# Mutating a minibinder against nicotinate-nucleotide adenylyltransferase

A site built mostly from loops poses an awkward chemical problem. Exposed backbone groups and polar side chains give up water when a binder covers them and need new hydrogen-bond partners, while nearby prolines and aromatic rings offer nonpolar surface. The target here, a probable nicotinate-nucleotide adenylyltransferase, presented such a site, with charged residues along its edges.

Target sequence: MPVPFPSPSPSTPGCGRRLGLFGGSFDPIHKGHLAAARAAQEAFGLDRVVFVPAARPPHKPDLELAPEADRLEMVRLAVASEPSWSVCDLEFDRPGPSYTMDTVEQLRARAGEDEEASIWLLIGADNLPGLVGWHRVEELLEAVRPIVIRRAGEDHELPPELEQGLSTGVLERLREGVLSLPPAPGRSTDLRAALRAGDRAPEDLPEAVGEYIRQRGLYGGL

Starting binder, a helical protein of 64 residues: MELTDEEKLDLTFEKLKEELGEEKFKRQMEDLYDSGQLNEGQYPFYQMSVDEQVEFLKKIFGKR

The predicted pose of the binder on its target:
């Protein structure tokens, strides 16, 4: 039986599969990322969460970053025990700059004709000040339902730039997607610094990720 | 001749390093990398002058 033609019921969002999309450097992935994905999944009823490690930036600041293959493997290890979570390497295969809208378009093309499936994009609230500058941002935010992840202690007003640069409908979608997390430790920057300083088992790493880092000698560890 | 987007960004990064110091600049850029914003759209960012880009990034750095 084919999926019925969508009902004209505009007040019932998510009448289909809800696919969470979680982009990030994941350098490394840590328990804070996993907690954010779980909180978003529970709060918005996501059927699956796809982790999408970011491609290396096209402009190359002089940063010591883990290779794409290692970041991908760390994410695979971190999510291996969660049947509803997966990892996707779509951004690693694209030439040129890798934009979120391109990822969304590729995922929808792979999903085929399921017109009732919806993509829910997890965005850290710390991305909001620059969001109006994202590639095709209005199209993106009309094509997905944003989940705006606010960590404990973050200022929760939408930046004024958004109100000047985005349509009213898109702003309302952003406001509807705000999710405030309880305190959750873990920042990739802090973890990289701790590993470089010789901390062999930072608390905020999933066990399998920490073991992989040690075996591979990532972030200056042996 | 106008600067390319890459040339403007190089100048912007050098100016930020001068103002913040190398270690603070590195940390702030790592935070931007971790957020995923380094890959995302820079329009209208690339329409900004070098000085405007510096101030924009300092504003973003201040909110992290």
């Amino acid at each position: 039986m084919p999926v019925p033609f969508p009902s004209p019921s505009p007040s019932t969002p998510g009448c289909g599969r809800r696919l969470g999309l979680f982009g990030g450097s994941f350098d490394p992935i840590h328990k804070g990322h996993l907690a954010a994905a779980r909180a978003a999944q529970e709060a918005f009823g996501l059927d699956r969460v796809v982790f999408v490690p970011a491609a290396r930036p096209p402009h190359k600041p002089d940063l010591e970053l883990a290779p794409e293959a290692d970041r991908l493997e760390m994410v695979r290890l971190a999510v291996a025990s969660e049947p509803s979570w997966s990892v996707c390497d779509l951004e690693f295969d694209r030439p040129g700059p890798s934009y979120t809208m391109d990822t969304v378009e590729q995922l929808r093309a792979r999903a085929g004709e399921d017109e009732e499936a919806s993509i829910w994009l997890l965005i850290g609230a710390d991305n909001l000040p620059g969001l109006v500058g994202w590639h095709r941002v209005e199209e993106l935010l009309e094509a997905v339902r944003p989940i705006v992840i606010r960590r404990a202690g973050e200022d929760h007003e939408l930046p004024p730039e958004l109100e000047q640069g985005l349509s009213t409908g898109v702003l309302e979608r952003l406001r509807e997607g705000v999710l405030s997390l309880p305190p959750a430790p873990g920042r990739s920057t802090d973890l990289r610094a701790a590993l470089r300083a010789g901390d062999r088992a930072p608390e905020d790493l999933p066990e399998a990720v920490g073991e992989y880092i040690r075996q591979r000698g990532l972030y200056g560890g042996l | 001749m106008e600067l390319t987007d890459e040339e403007k960004l190089d100048l912007t990064f050098e100016k930020l390093k001068e103002e913040l110091g190398e270690e603070k600049f590195k940390r702030q850029m790592e935070d931007l990398y971790d957020s995923g914003q380094l890959n995302e759209g820079q329009y209208p960012f690339y329409q900004m002058s070098v000085d405007e880009q510096v101030e924009f990034l300092k504003k973003i750095f201040g909110k992290r």

All structures and binding effects below came from computation, not measurement. In each trial, a script mutated the best design so far, called the incumbent, and the variant was compared with it.

## Trial 1: Q to R at position 37, Y to A at position 46

In the binder's third helix, Q37 hydrogen-bonded to target N127 and the backbone of D126, while Y46 only grazed target H59. With R and A in their places, the modelled interaction was essentially unchanged, and the starting design remained the incumbent. R37 lay against target N127 and W134 without those hydrogen bonds, and A46 made no lasting contact. Neither original side chain appeared essential.

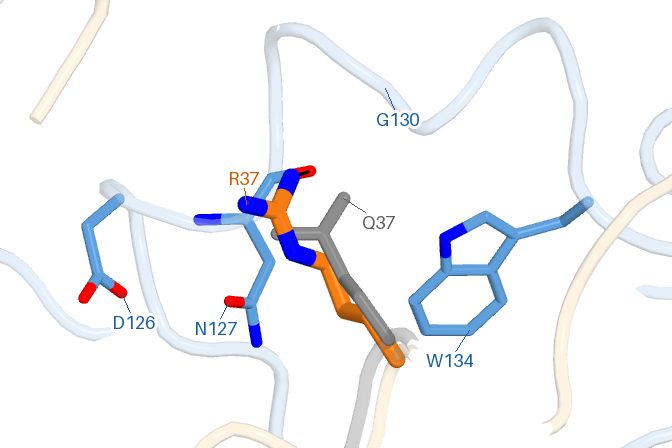
Q to R at binder position 37 near target D126, N127, G130 and W134, with the old side chain gray, the new one orange and target residues blue. Throughout, dashed lines are the polar contacts of just the one model drawn; only those that persist from model to model count as bonds in the text.

## Trial 2: Q to S at position 37

This mutation shortened the same binder Q37, the partner of target D126 and N127. The modelled interaction held level, so the incumbent stayed. S37 still hydrogen-bonded to target N127, which suggested that a small hydroxyl could do enough of the amide's job.

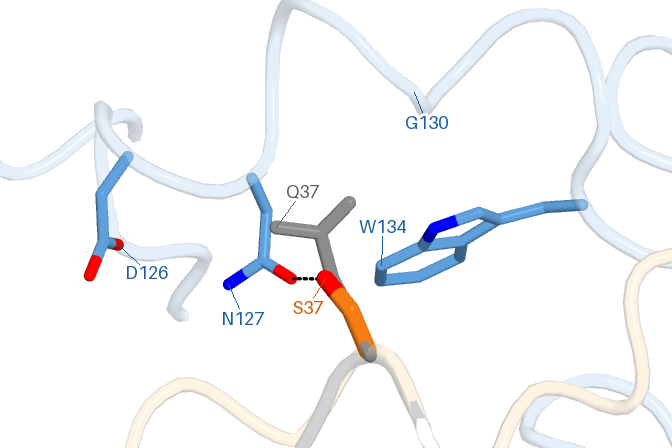
Q to S at binder position 37, with target D126, N127, G130 and W134.

## Trial 3: S to M at position 35, F to G at position 56

Binder S35, in the second helix, hydrogen-bonded to target N127, and F56, in the fourth, brushed target G130. The pair weakened the modelled interaction and was dropped. No reliable binding arrangement emerged. Methionine lacks serine's hydroxyl, and glycine could have loosened the binder's fold, but the effects could not be separated.

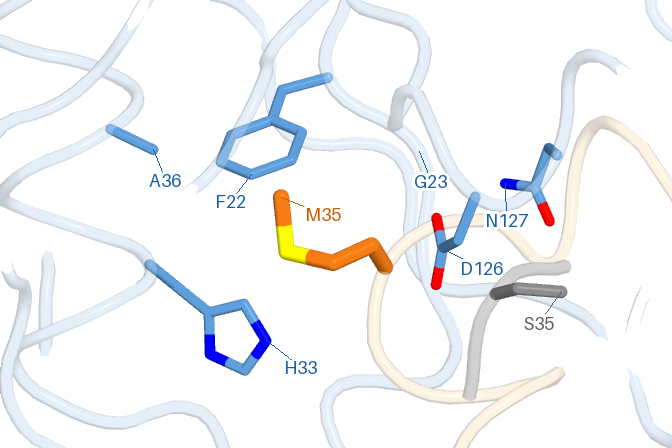
S to M at binder position 35, with target D126 and N127 among the surrounding residues.

## Trial 4: E to I at position 6, R to A at position 27

E6, in the binder's first helix, rested on target H59. R27, in the second, lay against target T189 and formed a salt bridge with D190. Replacing them made no appreciable difference to the modelled interaction, and neither mutation was kept. I6 still covered target H59, while A27 lost steady contact. The salt bridge seemed dispensable, as solvent-exposed ones often are.

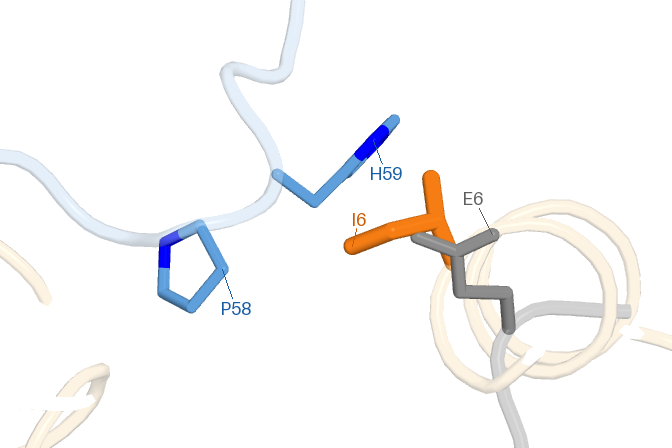
E to I at binder position 6, beside target P58 and H59.

## Trial 5: E to L at position 40, P to Y at position 44

Both positions lay in the binder's third helix. E40 hydrogen-bonded to the backbone and side chain of target T100 and leaned on W134, while P44 sat against target G133. The modelled interaction got weaker, and the variant was discarded. Its placement on the target was uncertain. Leucine's side chain cannot hydrogen-bond, a plausible cause, although the bulky tyrosine might also have contributed.

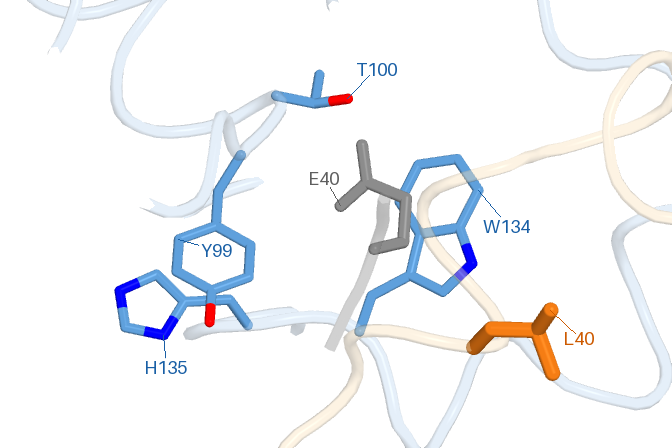
E to L at binder position 40, overlaid on the earlier design's pose, with target Y99, T100, W134 and H135.

## Trial 6: E to Q at positions 6 and 40

Amides replaced binder E6, which touched target H59, and E40, which bonded to target T100. The modelled interaction came out about the same, leaving the incumbent in place. Q6 hydrogen-bonded to target H59. Q40 preserved the bonds to target T100 and added a backbone-to-backbone bond with H135, so position 40 apparently did not need a negative charge.

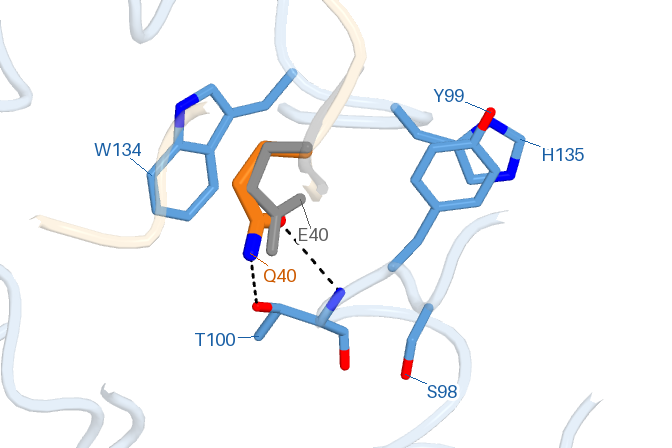
E to Q at binder position 40, with target S98, Y99, T100, W134 and H135.

## Trial 7: E to D at position 30, D to M at position 31

In the binder's second helix, E30 touched target L63 and formed salt bridges with R192 and R196. D31 paired with target R187 and hydrogen-bonded to T189. A weaker modelled interaction followed, and the pair was rejected. The variant could not be placed with confidence. Shortening one acid and removing the other may have left the target's arginines poorly matched.

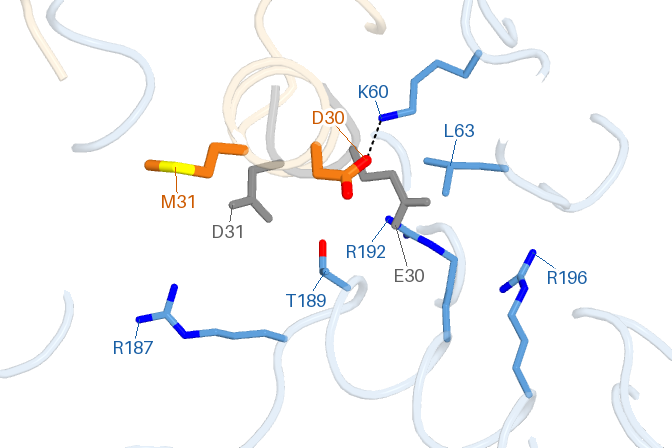
E to D at binder position 30 and D to M at position 31, with target L63, R187, T189, R192 and R196.

## Trial 8: L to M at position 9, K to E at position 59

Binder L9, in the first helix, lay on target H59, and binder K59, in the fourth, formed a salt bridge with target E161. The modelled interaction was neither stronger nor weaker, and the incumbent stood. M9 kept the histidine contact, while E59 had no stable partner. Tolerance of a charge reversal suggested that this salt bridge contributed little.

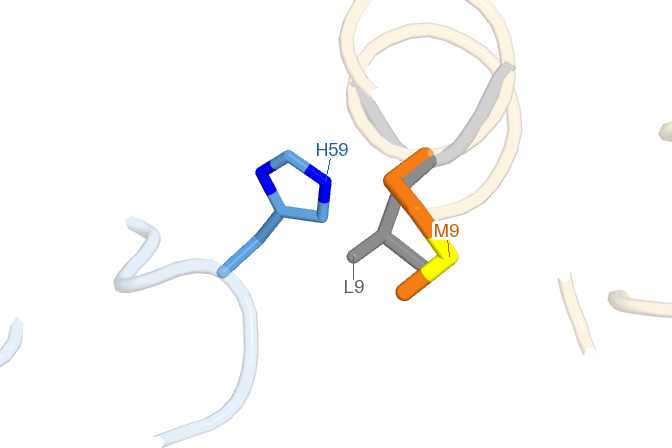
L to M at binder position 9 beside target H59, with the old binder overlaid on the new pose.

## Trial 9: G to L at position 41

G41, in the binder's third helix, made only glancing contact with target Y99, G133, W134 and H135. Leucine strengthened the modelled interaction, and this variant became the incumbent. L41 settled against target G133. Nearby, binder Q37 traded its bond to target D126 for contact with W134, and E40 gained a backbone bond to target H135. Leucine probably filled vacant space, and it may also have steadied the helix, which glycine tends to destabilize.

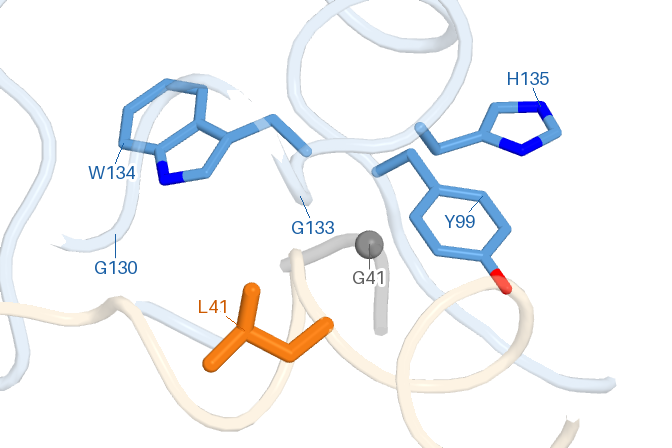
G to L at binder position 41, with target Y99, G130, G133, W134 and H135.

## Trial 10: E to L at position 6, E to R at position 40

Binder E6 rested on target H59, while E40 now engaged target T100, W134 and H135. These mutations left the modelled interaction weaker and were not retained. L6 touched target P58 and H59. R40 reached target E91 for a salt bridge and still bonded to the T100 side chain, but lost the bonds to the T100 and H135 backbones. Binder L41 also left target G133. The long arginine may have displaced this segment, though it was not tested alone.

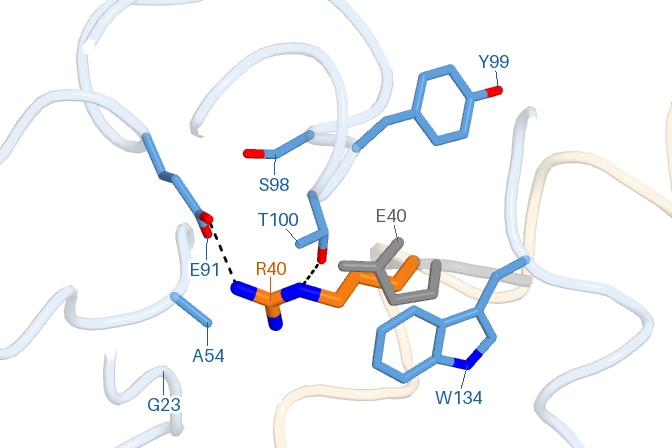
E to R at binder position 40, with target E91, Y99, T100 and W134 among the residues drawn.

## Trial 11: D to N at position 5

D5, in the binder's first helix, had no persistent contact with the target. The modelled interaction stayed much as it was, and so did the incumbent. N5 found no partner either, consistent with a position outside the interface.

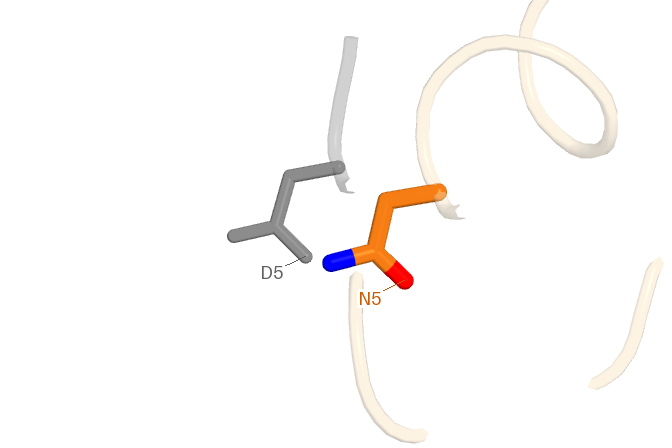
D to N at binder position 5, with no target residue near enough to draw.

## Trial 12: F to Y at position 13, Q to S at position 37

F13, in the binder's first helix, lay against target P61, while Q37 hydrogen-bonded to target N127 and touched W134. No clear change in the modelled interaction resulted, and the pair was set aside. Y13 kept a ring against the proline, and S37 hydrogen-bonded to target N127 and W134. Both replacements seemed to supply adequate substitutes for the old contacts.

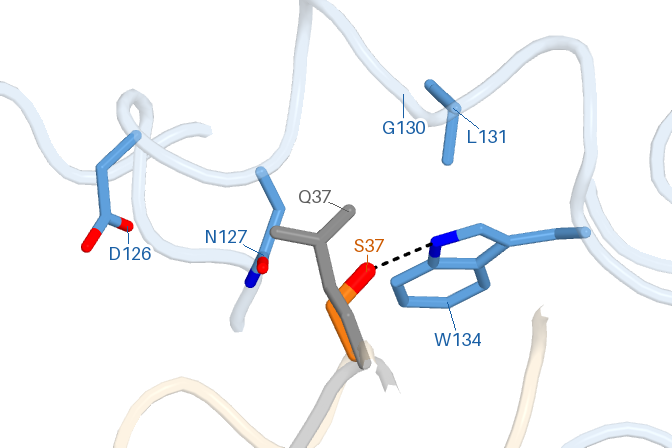
Q to S at binder position 37, with target D126, N127, G130, L131 and W134.

## Trial 13: E to L at position 40

This time leucine was the only mutation, replacing the binder glutamate that bonded to target T100 and H135 and leaned on W134. The modelled interaction weakened, so E40 stayed. The variant had no dependable docked position. Leucine alone was therefore enough to do harm, probably because it could not satisfy the polar groups of target T100.

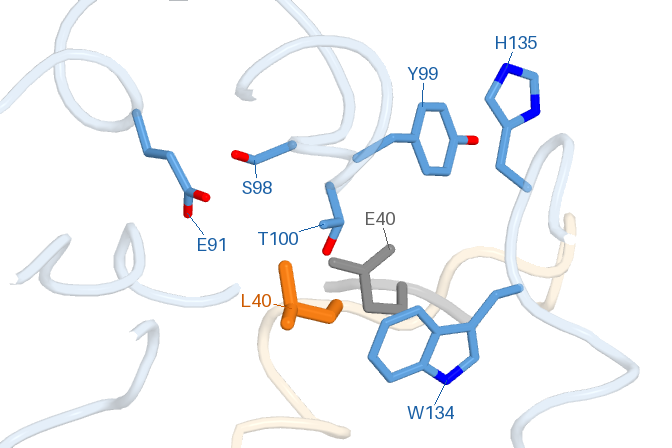
E to L at binder position 40, with target E91, S98, Y99, T100, W134 and H135.

## Trial 14: E to F at position 40, R to F at position 64

Phenylalanines replaced binder E40, the partner of target T100, and the terminal R64, which in this incumbent only skimmed target D126. The result was a weaker modelled interaction, and the incumbent held. The geometry of the complex was again uncertain. Lost hydrogen bonding at position 40 would fit the leucine result, but an effect of F64 could not be excluded.

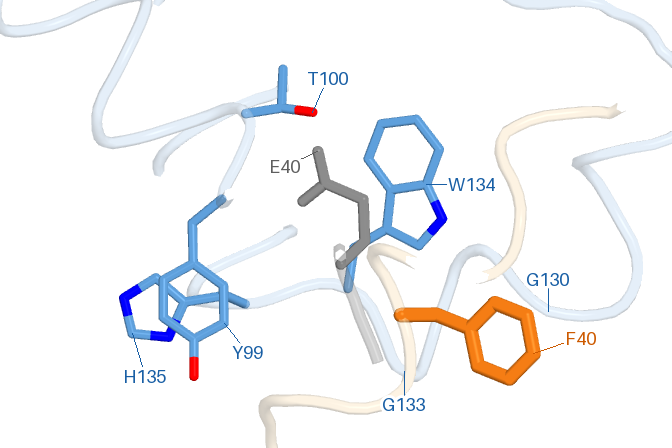
E to F at binder position 40, with target Y99, T100, G130, G133, W134 and H135.

## Trial 15: E to Q at position 40, P to H at position 44

Binder E40 bonded to target T100 and H135, and P44 sat on target G133. With both replaced, the modelled interaction grew stronger, and the variant took over as incumbent. Q40 kept the hydrogen bonds and added contact with target Y99, while H44 only brushed G133. Binder L41 now reached target W134, and binder Y43 met target H135. A neutral amide may be easier to bury, and removing proline may have relaxed the helix. Neither mutation could take the credit alone, particularly as Q40 had brought no gain in trial 6.

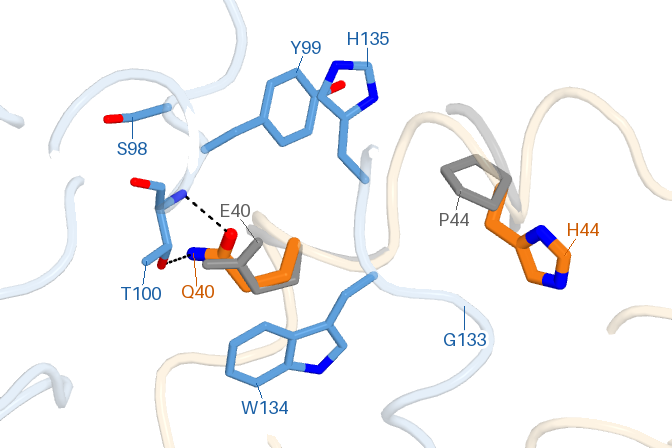
E to Q at binder position 40 and P to H at position 44, with target Y99, T100, G133, W134 and H135.

## Trial 16: M to I at position 29, Y to E at position 46

M29, in the binder's second helix, pressed against target P61, whereas Y46 had no regular target contact. Together the mutations made the modelled interaction stronger, and both were carried forward. I29 still lay on target P61, E46 remained unpartnered, and the backbone of binder Y43 gained a hydrogen bond to target Y99. These small contact changes did not clearly explain the gain.

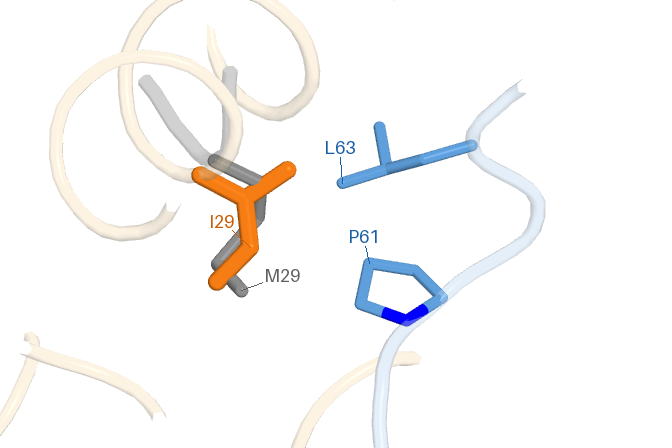
M to I at binder position 29, beside target P61 and L63.

## Trial 17: Q to L at position 40

Binder Q40 nestled among target Y99, T100 and W134, hydrogen-bonding to T100 and H135. With leucine there, the modelled interaction became far weaker, and Q40 was retained. L40 touched the same Y99, T100 and W134 but made none of the hydrogen bonds. Binder L41 also lost target W134, and Y43 lost its bond to target Y99. Nonpolar contact evidently could not replace the polar network.

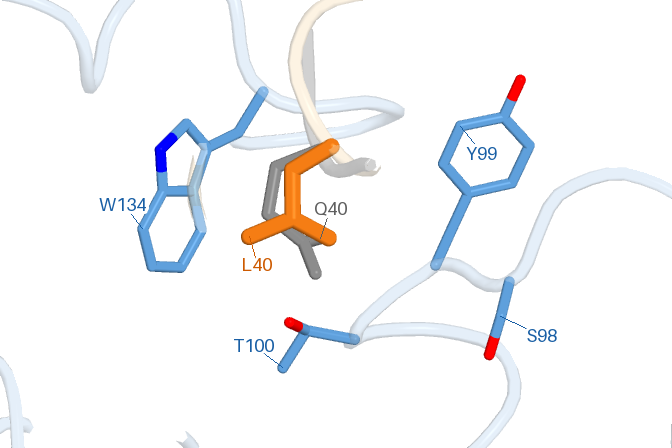
Q to L at binder position 40, with target S98, Y99, T100 and W134.

## Trial 18: Q to W at position 40

Tryptophan replaced the same binder glutamine, the hydrogen-bond partner of target T100 and H135. The modelled interaction weakened greatly, and the incumbent was kept. W40 lay against target G133 and W134, no longer engaging T100, and binder Q37, N39 and L41 each lost contact with part of the target. The ring was probably too bulky to sit where the amide had.

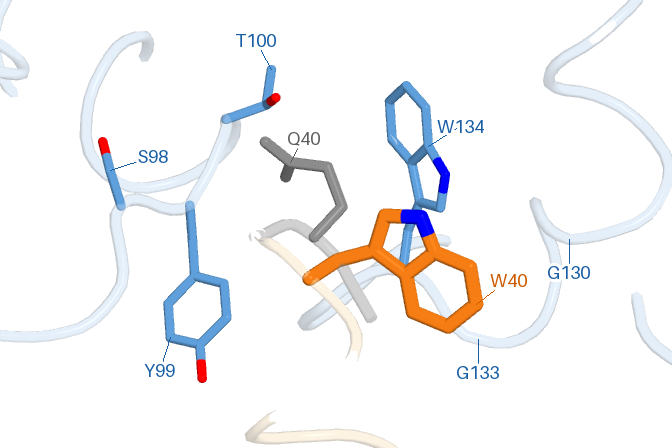
Q to W at binder position 40, with target S98, Y99, T100, G130, G133 and W134.

## The resulting design

The best design came from trial 16. It carried M to I at position 29, E to Q at position 40, G to L at position 41, P to H at position 44 and Y to E at position 46. Its modelled interaction was far stronger than that of the starting binder, and its interface was predicted with confidence.

Final binder: MELTDEEKLDLTFEKLKEELGEEKFKRQIEDLYDSGQLNQLQYHFEQMSVDEQVEFLKKIFGKR

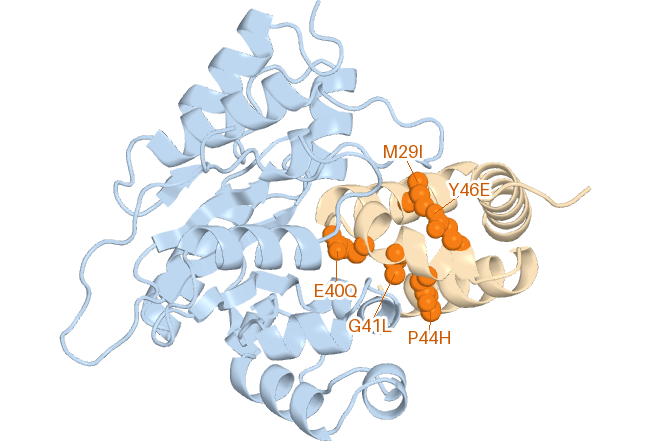
The final complex, with the target pale blue, the binder pale orange and side chains that differ from the start as orange spheres.

## What this target wants from a binder

The predictions favored Q or E at binder position 40, able to hydrogen-bond to both the backbone and side chain of target T100. Leucine and tryptophan there were predicted to weaken binding, as were variants containing phenylalanine or arginine. Next door, at position 41, leucine was preferred to glycine for covering target G133 and W134. H44, I29 and E46 were supported only as members of pairs.

The models also favored keeping binder E30 and D31 opposite target R192 and R187, and S35 opposite target N127 together with binder F56, although this evidence came from double mutations. Binder Y33 and D34, never mutated, supplied further hydrogen bonds around target S25, D27 and T189, while binder F13 and I29 gave target P61 nonpolar cover.

Binder positions 6 and 37 accepted varied side chains, and the salt bridges from positions 27 and 59 appeared optional. Overall, the predictions favored adding nonpolar contact where there was room, and avoiding any exchange of the hydrogen bonds to target T100 for hydrophobic bulk.